Target, an NttA domain-containing type II secretion substrate from Gammaproteobacteria (possibly one domain of the protein): MVKYKNLVLTCLFLTLLTISAAPKGMPKDAWLKSFMPAEVAWHCNDPKSPIKNDFKGSLAECNSKVTQLFVSCTTSVKNVSIPDVLVSRQEAIKYGSIVGECIGAYYFGGDHLKMFNAAQQKT

Starting binder, a 117-residue nanobody: QVQLQESGGGLVQPGGSLRLSCAASGFTFSDMYMRWYRQAPGEEREFVAFIYPLSGMTNYADSVKGRFTISRDNGKNTLYLQMNSLKPEDTAVYFCVASDRFSDESWGQGTQVTVSS

A model of the two together, with the target as the first chain:
């Protein structure tokens, strides 16, 4: 069973399918372009998402907010350092999780941000 | 495949404490988004607590904030829920839930918690 019942998602899980075992890997920009829609949808639509369970506005407002956080976390946040080429599915999962936790940390702020920053300094 | 087995439930008086454990078997426990849900009879499943795999950041339902603590021990492949100051409305079956971001979630069988005088 590949996905949760009753999900109607156009971008769900496509990032893993598109990061193929290409001989040279996937360039960061291409990966981010494929990954962003899936990541935004997870945060705003998936019932397992902490942001989904907290956000009070419309889906469109959630998508806009999480997209802004995605862009910040993949371009501006010092502790998120994505390699220029992702060479494996394991790398895509690793850096996808770091980006997802960065989004959560900045969305909730306060202690969440402190914990995220501390975890990144230990690696 | 991740397999999850909860334990530590039981009958406890209001104001008491319980510690739930969730033993995981599988190849990627340290990468998993782990959480607790609960379900009272005739009700929908309710989110309780969430712990991020990398940072250990946690989030709680408002109804349990300050009373419940989620934690994980990657060395023992075990997730915990410390429940303090228990109330009758905490009575439910508690489920351990795991997934990475890109796979189907795995659910445990549940452990009953009953808070009653």
């Amino acid at each position: 069973m590949v996905k949760y019942k009753n999900l109607v998602l156009t971008c769900l899980f496509l990032t893993l399918l598109t990061i193929s075992a290409a001989p040279k890997g996937m360039p960061k920009d291409a990966w981010l372009k494929s990954f962003m829609p899936a990541e935004v949808a997870w945060h705003c639509n998936d019932p397992k998402s902490p942001i989904k369970n907290d956000f009070k506005g419309s889906l469109a407002e959630c998508n806009s907010k999480v997209t802004q956080l995605f862009v910040s976390c993949t371009t501006s946040v010092k502790n998120v350092s994505i390699p220029d080429v992702l060479v494996s599915r394991q790398e895509a999962i690793k850096y996808g999780s770091i980006v997802g936790e960065c989004i959560g940390a900045y969305y909730f702020g306060g202690d969440h941000l402190k914990m995220f920053n501390a975890a990144q300094q230990k690696t | 495949q991740v397999q999850l087995q909860e334990s530590g439930g039981g009958l406890v008086q209001p104001g008491g404490s319980l510690r739930l454990s969730c033993a995981a078997s599988g190849f990627t426990f340290s990468d998993m988004y782990m959480r607790w849900y609960r379900q009272a009879p005739g009700e929908e499943r309710e989110f309780v607590a969430f712990i991020y795999p990398l940072s250990g950041m946690t989030n709680y339902a408002d109804s349990v904030k300050g009373r419940f603590t989620i934690s994980r021990d990657n060395g023992k492949n075990t997730l915990y829920l410390q429940m303090n100051s228990l109330k009758p409305e905490d009575t439910a079956v508690y489920f351990c839930v795991a997934s990475d971001r890109f796979s189907d979630e795995s659910w445990g069988q549940g452990t009953q918690v009953t808070v009653s005088s």

The site was largely helical. It included the target's nonpolar F35, W42, I93 and F108, its charged E39, R89 and E101, and a loop bearing K48. Residues are numbered sequentially along each chain, not by an antibody scheme, and all changes were made in the binder. The structures and binding effects, however plausible, were computed and not measured.

## Design 1: L54→V

In CDR2, L54 lay against target S97, I98 and E101 and made a backbone hydrogen bond to E101. With L54→V in place, the binder was predicted to underperform the running best, the starting sequence. No reliable pose emerged. The shorter valine may have covered too little of this helix.

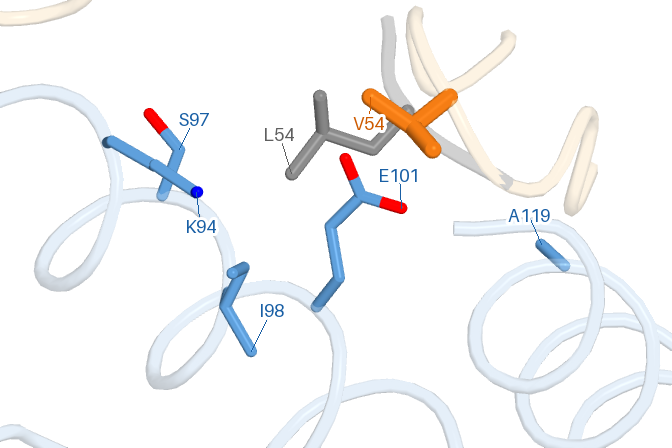
L54→V near target S97, I98 and E101, with the old side chain gray, the new one orange and target residues blue. In every panel, a dashed line is a polar contact in that particular model; only those that persist from model to model count as bonds in the text.

## Design 2: Y33→I

Y33, in CDR1, only grazed target S97 and E101. Y33→I was expected to weaken the complex, and the variant could not be placed with confidence. Such light contacts explained little, though the ring may have supported the neighboring loops.

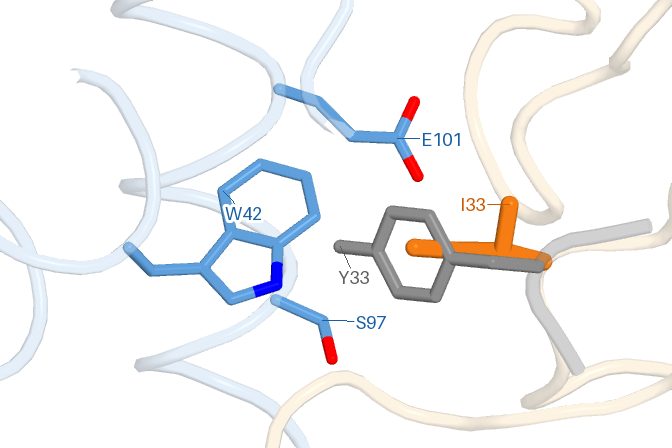
Y33→I near target W42, S97 and E101.

## Design 3: S55→M

S55, in CDR2, hydrogen-bonded to target E101 through both backbone and side chain. Predicted binding with S55→M worsened, and the pose became uncertain. Methionine is bulkier and has no hydroxyl to offer a carboxylate, which probably made it a poor partner for E101.

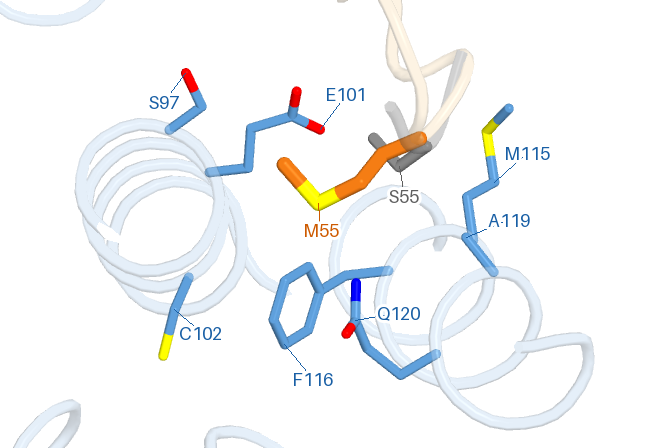
S55→M overlaid on the earlier pose, near target E101, M115 and F116.

## Design 4: M32→Y and L54→V

M32, in CDR1, had no consistent target contact, while L54 rested on target S97, I98 and E101. With M32→Y and L54→V in place, the binder was predicted to outbind the running best by a wide margin, and both changes were kept.

Y32 settled against target I93, and V54 touched E101 and A119 while retaining the backbone bond to E101. The pose shifted: binder D31 reached target K94 and S97, and framework F47 met target K48. Binder F50, M57 and T58 lost contacts with target P50, E101 and H112, respectively. Since L54→V alone had been unfavorable, the gain probably depended on the new ring covering nonpolar I93, either by itself or in concert with the valine.

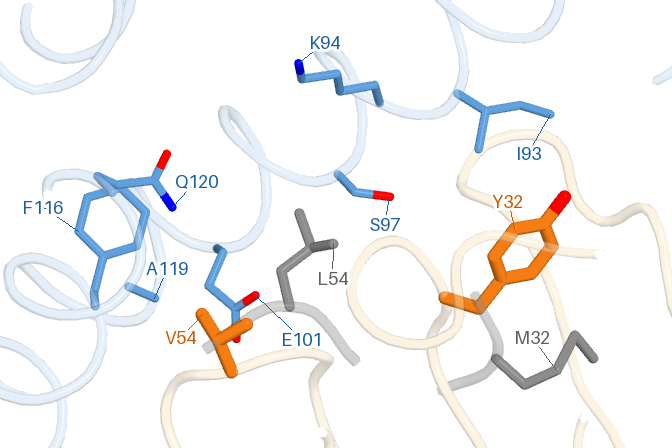
M32→Y and L54→V near target I93, E101 and A119.

## Design 5: D31→S and D104→Q

D31, in CDR1, touched target K94 and made a backbone hydrogen bond to S97. D104, in CDR3, formed a salt bridge with target R89. Together, D31→S and D104→Q were expected to weaken the complex greatly.

S31 kept the S97 bond but left K94, and Q104 had no lasting contact. Binder N59 also lost its bond to the target P47 backbone, although binder R101 gained packing against E39. Removing negative charge beside basic target residues was the likely cause, but the two changes could not be separated.

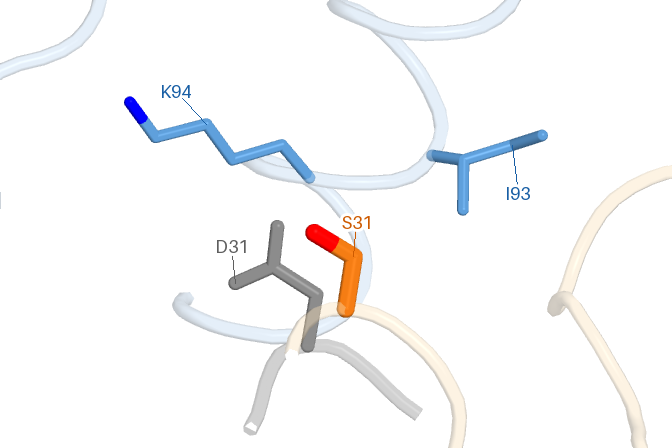
D31→S near target I93 and K94.

## Design 6: D104→E

D104 was paired with target R89. Predicted binding with D104→E held about level, and the change was not adopted. E104 preserved the salt bridge and also lay against R89, suggesting that either acidic side chain could serve here.

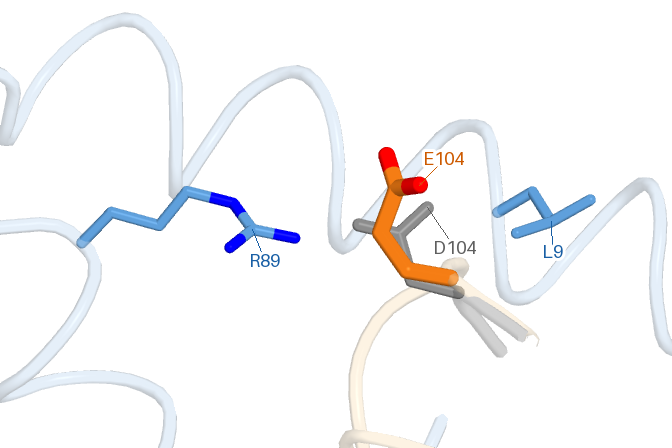
D104→E near target L9 and R89.

## Design 7: Y52→N and G56→A

In CDR2, Y52 contacted target W42, P50 and E101, and G56 brushed target H112 and M115. With Y52→N and G56→A in place, the modelled binder fell far below the running best and had no dependable pose. Asparagine may have failed to replace the broad aromatic surface, or alanine's methyl may have strained the loop.

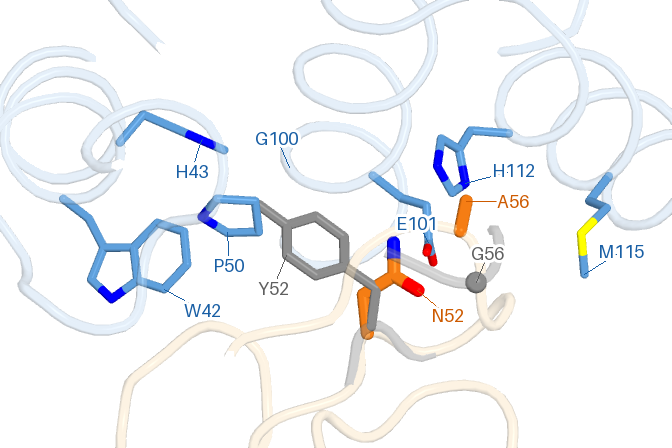
Y52→N and G56→A overlaid on the earlier pose, near target W42, P50, E101 and H112.

## Design 8: F27→G

F27, in CDR1, made no sustained contact with the target. F27→G was expected to weaken the complex severely, and no convincing pose was found. Interface contacts did not explain this. A phenylalanine here often anchors CDR1 to the nanobody core, so glycine may have loosened the loop.

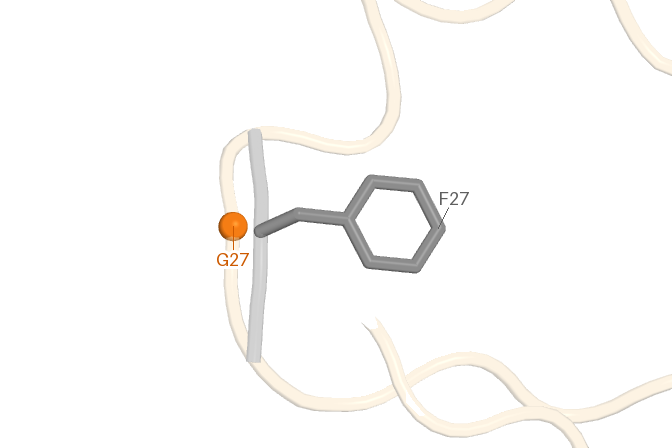
F27→G overlaid on the earlier pose, with no target residue close enough to be drawn.

## Design 9: M57→L

M57, in CDR2, lay across target G104, F108 and H112. Predicted binding with M57→L improved, and this design became the running best. L57 touched the same residues, while binder Y33 gained a hydrogen bond to the target E101 backbone. The less flexible leucine may have fitted this largely nonpolar patch more snugly.

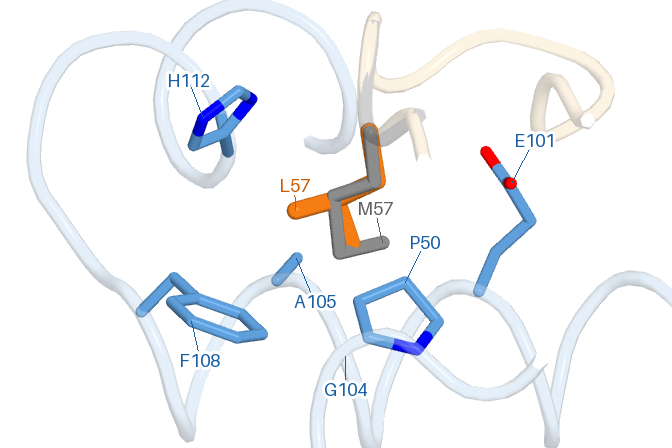
M57→L near target G104, F108 and H112.

## Design 10: F29→I

F29, in CDR1, had no persistent target contact. With F29→I in place, the binder was predicted to underperform the running best by a large margin, and its placement was unreliable. No lost contact accounted for this. The ring probably supported CDR1 from within in a way that isoleucine could not.

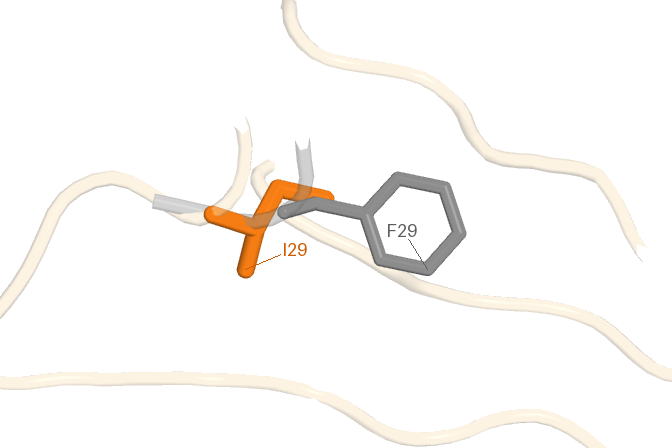
F29→I, with no target residue close enough to be drawn.

## Design 11: P53→R

P53, in CDR2, rested on target E101. P53→R was expected to strengthen the complex and was carried forward.

R53 extended along target S97, I98 and E101, formed a salt bridge and a backbone hydrogen bond with E101, and hydrogen-bonded to Q120. Binder F50 regained target P50 and binder S55 packed against H112, while V54 lost its packing on E101. Arginine probably suited this spot because its long chain could lie along the helix while its charged tip complemented the glutamate.

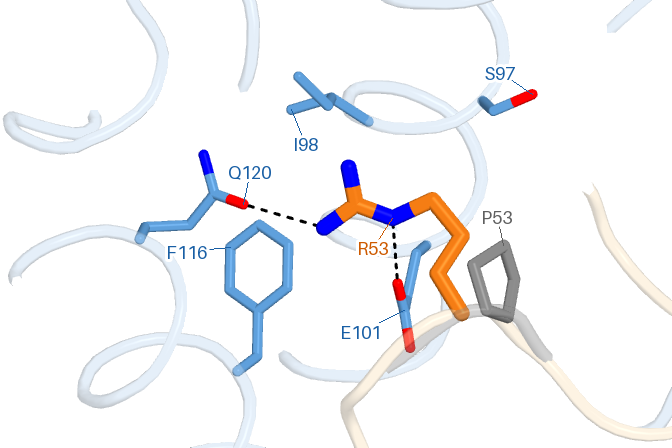
P53→R near target S97, I98, E101 and Q120.

## Design 12: L57→T

L57 covered target G104, F108 and H112. Predicted binding with L57→T worsened sharply.

T57 kept F108 and H112, hydrogen-bonded to H112 and touched target P50, but no longer reached G104. Binder Y37 met target K48, and binder S55 gained F116 but lost its backbone bond to H112. The new contacts apparently did not make up for the longer nonpolar side chain that methionine and leucine had both supplied.

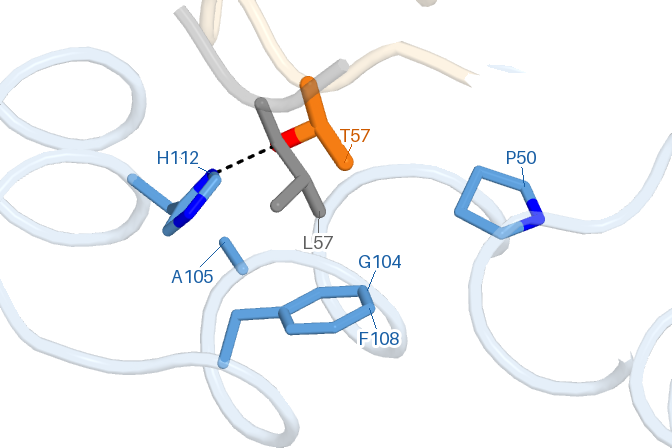
L57→T near target P50, G104, F108 and H112.

## Design 13: D31→L and D100→W

D31 contacted target K94 and S97. D100, in CDR3, formed a salt bridge with target R89 and touched I93. With D31→L and D100→W in place, the binder was predicted to trail the running best by far, and no trustworthy pose resulted. Each change put a larger, uncharged group beside a basic target residue, so either lost charge or crowding could have been responsible, at either position.

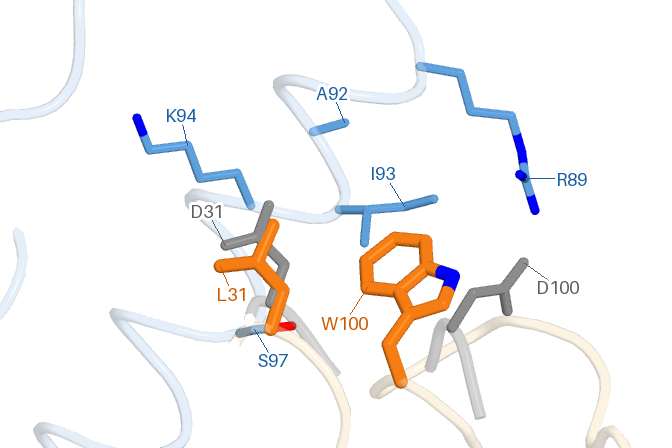
D31→L and D100→W near target R89, I93 and K94.

## Design 14: R53→L

R53 lay along target S97 and I98, paired with E101 and hydrogen-bonded to Q120. R53→L was expected to weaken the complex markedly, and the pose was left unresolved. Leucine offers neither arginine's charge and side-chain hydrogen bonds nor the original proline's backbone restraint, which may explain why it did so poorly.

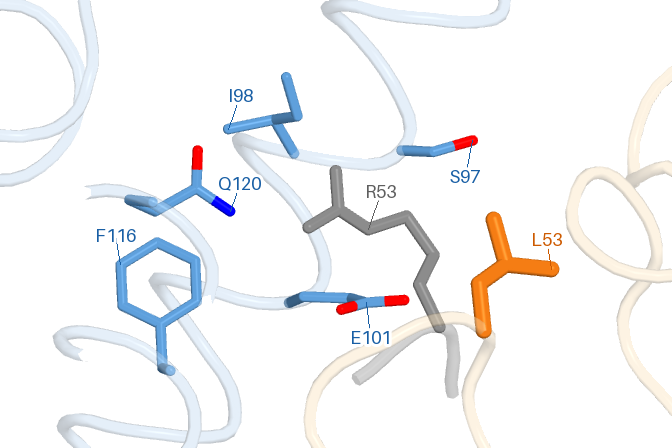
R53→L near target S97, I98, E101 and Q120.

## Design 15: V54→Y

V54 sat against target F116 and A119, with its backbone bonded to E101. Predicted binding with V54→Y worsened considerably, and the binder found no well-defined pose. In the arrangement adopted since design 4, there was probably too little room here for an aromatic ring.

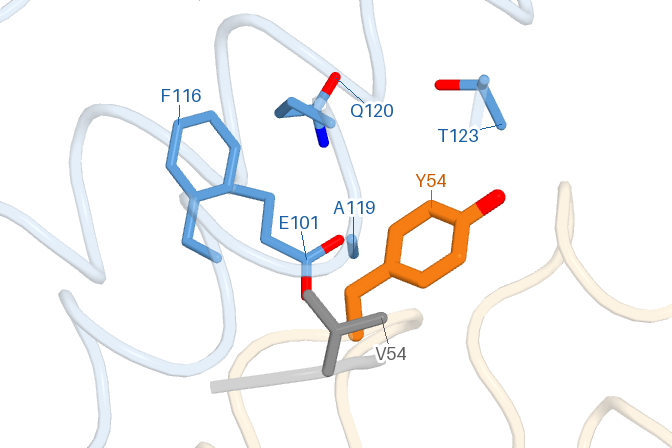
V54→Y near target E101, F116 and A119.

## Design 16: Y33→F and V54→M

Y33 lay on target S97 and hydrogen-bonded to the backbone of S97 and E101. V54 touched target F116 and A119 and made a backbone bond to E101. With Y33→F and V54→M in place, the binder was predicted to fall well short of the running best.

F33 still touched S97 but, lacking a hydroxyl, lost the hydrogen bonds. M54 retained E101 and A119 but not F116, and binder S55 no longer packed against H112. The missing hydroxyl and the longer side chain at 54 were both plausible causes, and neither was tested alone.

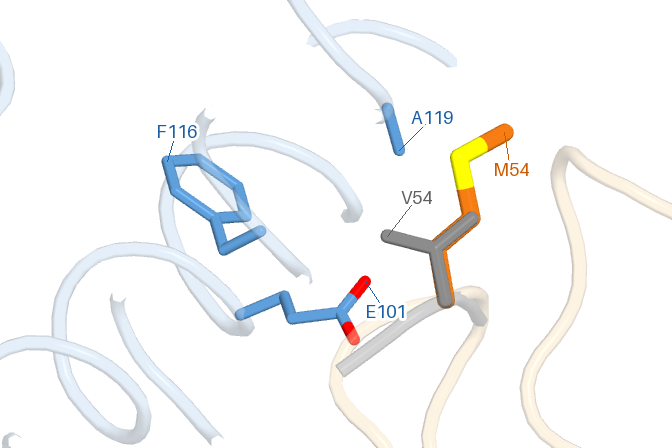
Y33→F and V54→M, shown at position 54 near target E101, F116 and A119.

## Final design and the target's preferences

Design 11 was the best overall, with a confidently modelled interface and far better predicted binding than the start. It carried M32→Y, P53→R, L54→V and M57→L.

Final sequence: QVQLQESGGGLVQPGGSLRLSCAASGFTFSDYYMRWYRQAPGEEREFVAFIYRVSGLTNYADSVKGRFTISRDNGKNTLYLQMNSLKPEDTAVYFCVASDRFSDESWGQGTQVTVSS

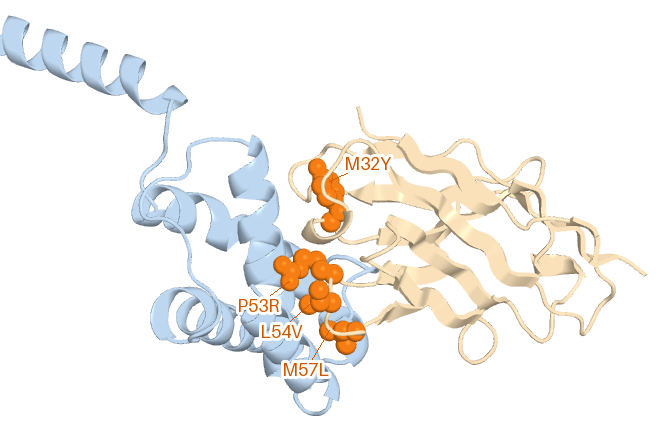
The final complex, with the target pale blue, the binder pale orange and the side chains that differ from the start as orange spheres.

The predictions favored an interface centered on target E101, met by arginine at binder position 53, a small hydroxyl side chain at 55 and tyrosine at 33. Around it, they favored an aromatic ring at 32 against target I93 and leucine at 57 over G104 and F108. Compact valine suited 54, though only once Y32 was present and the pose had shifted.

Acidic residues at binder 31, 100 and 104 faced target K94 and R89, with aspartate and glutamate about equivalent at 104. Support for these charges, and for Y52 and G56, came from paired changes. Binder R101 against target E39 and W42, F102 against F35 and I93, and N59 along the K48 loop also carried the modelled interface but were never varied.

The predictions disfavored removing those acidic charges, adding bulk at 54 or 55 and putting a short polar residue at 57. They also argued against replacing binder F27 or F29, which seemed to matter without steadily touching the target.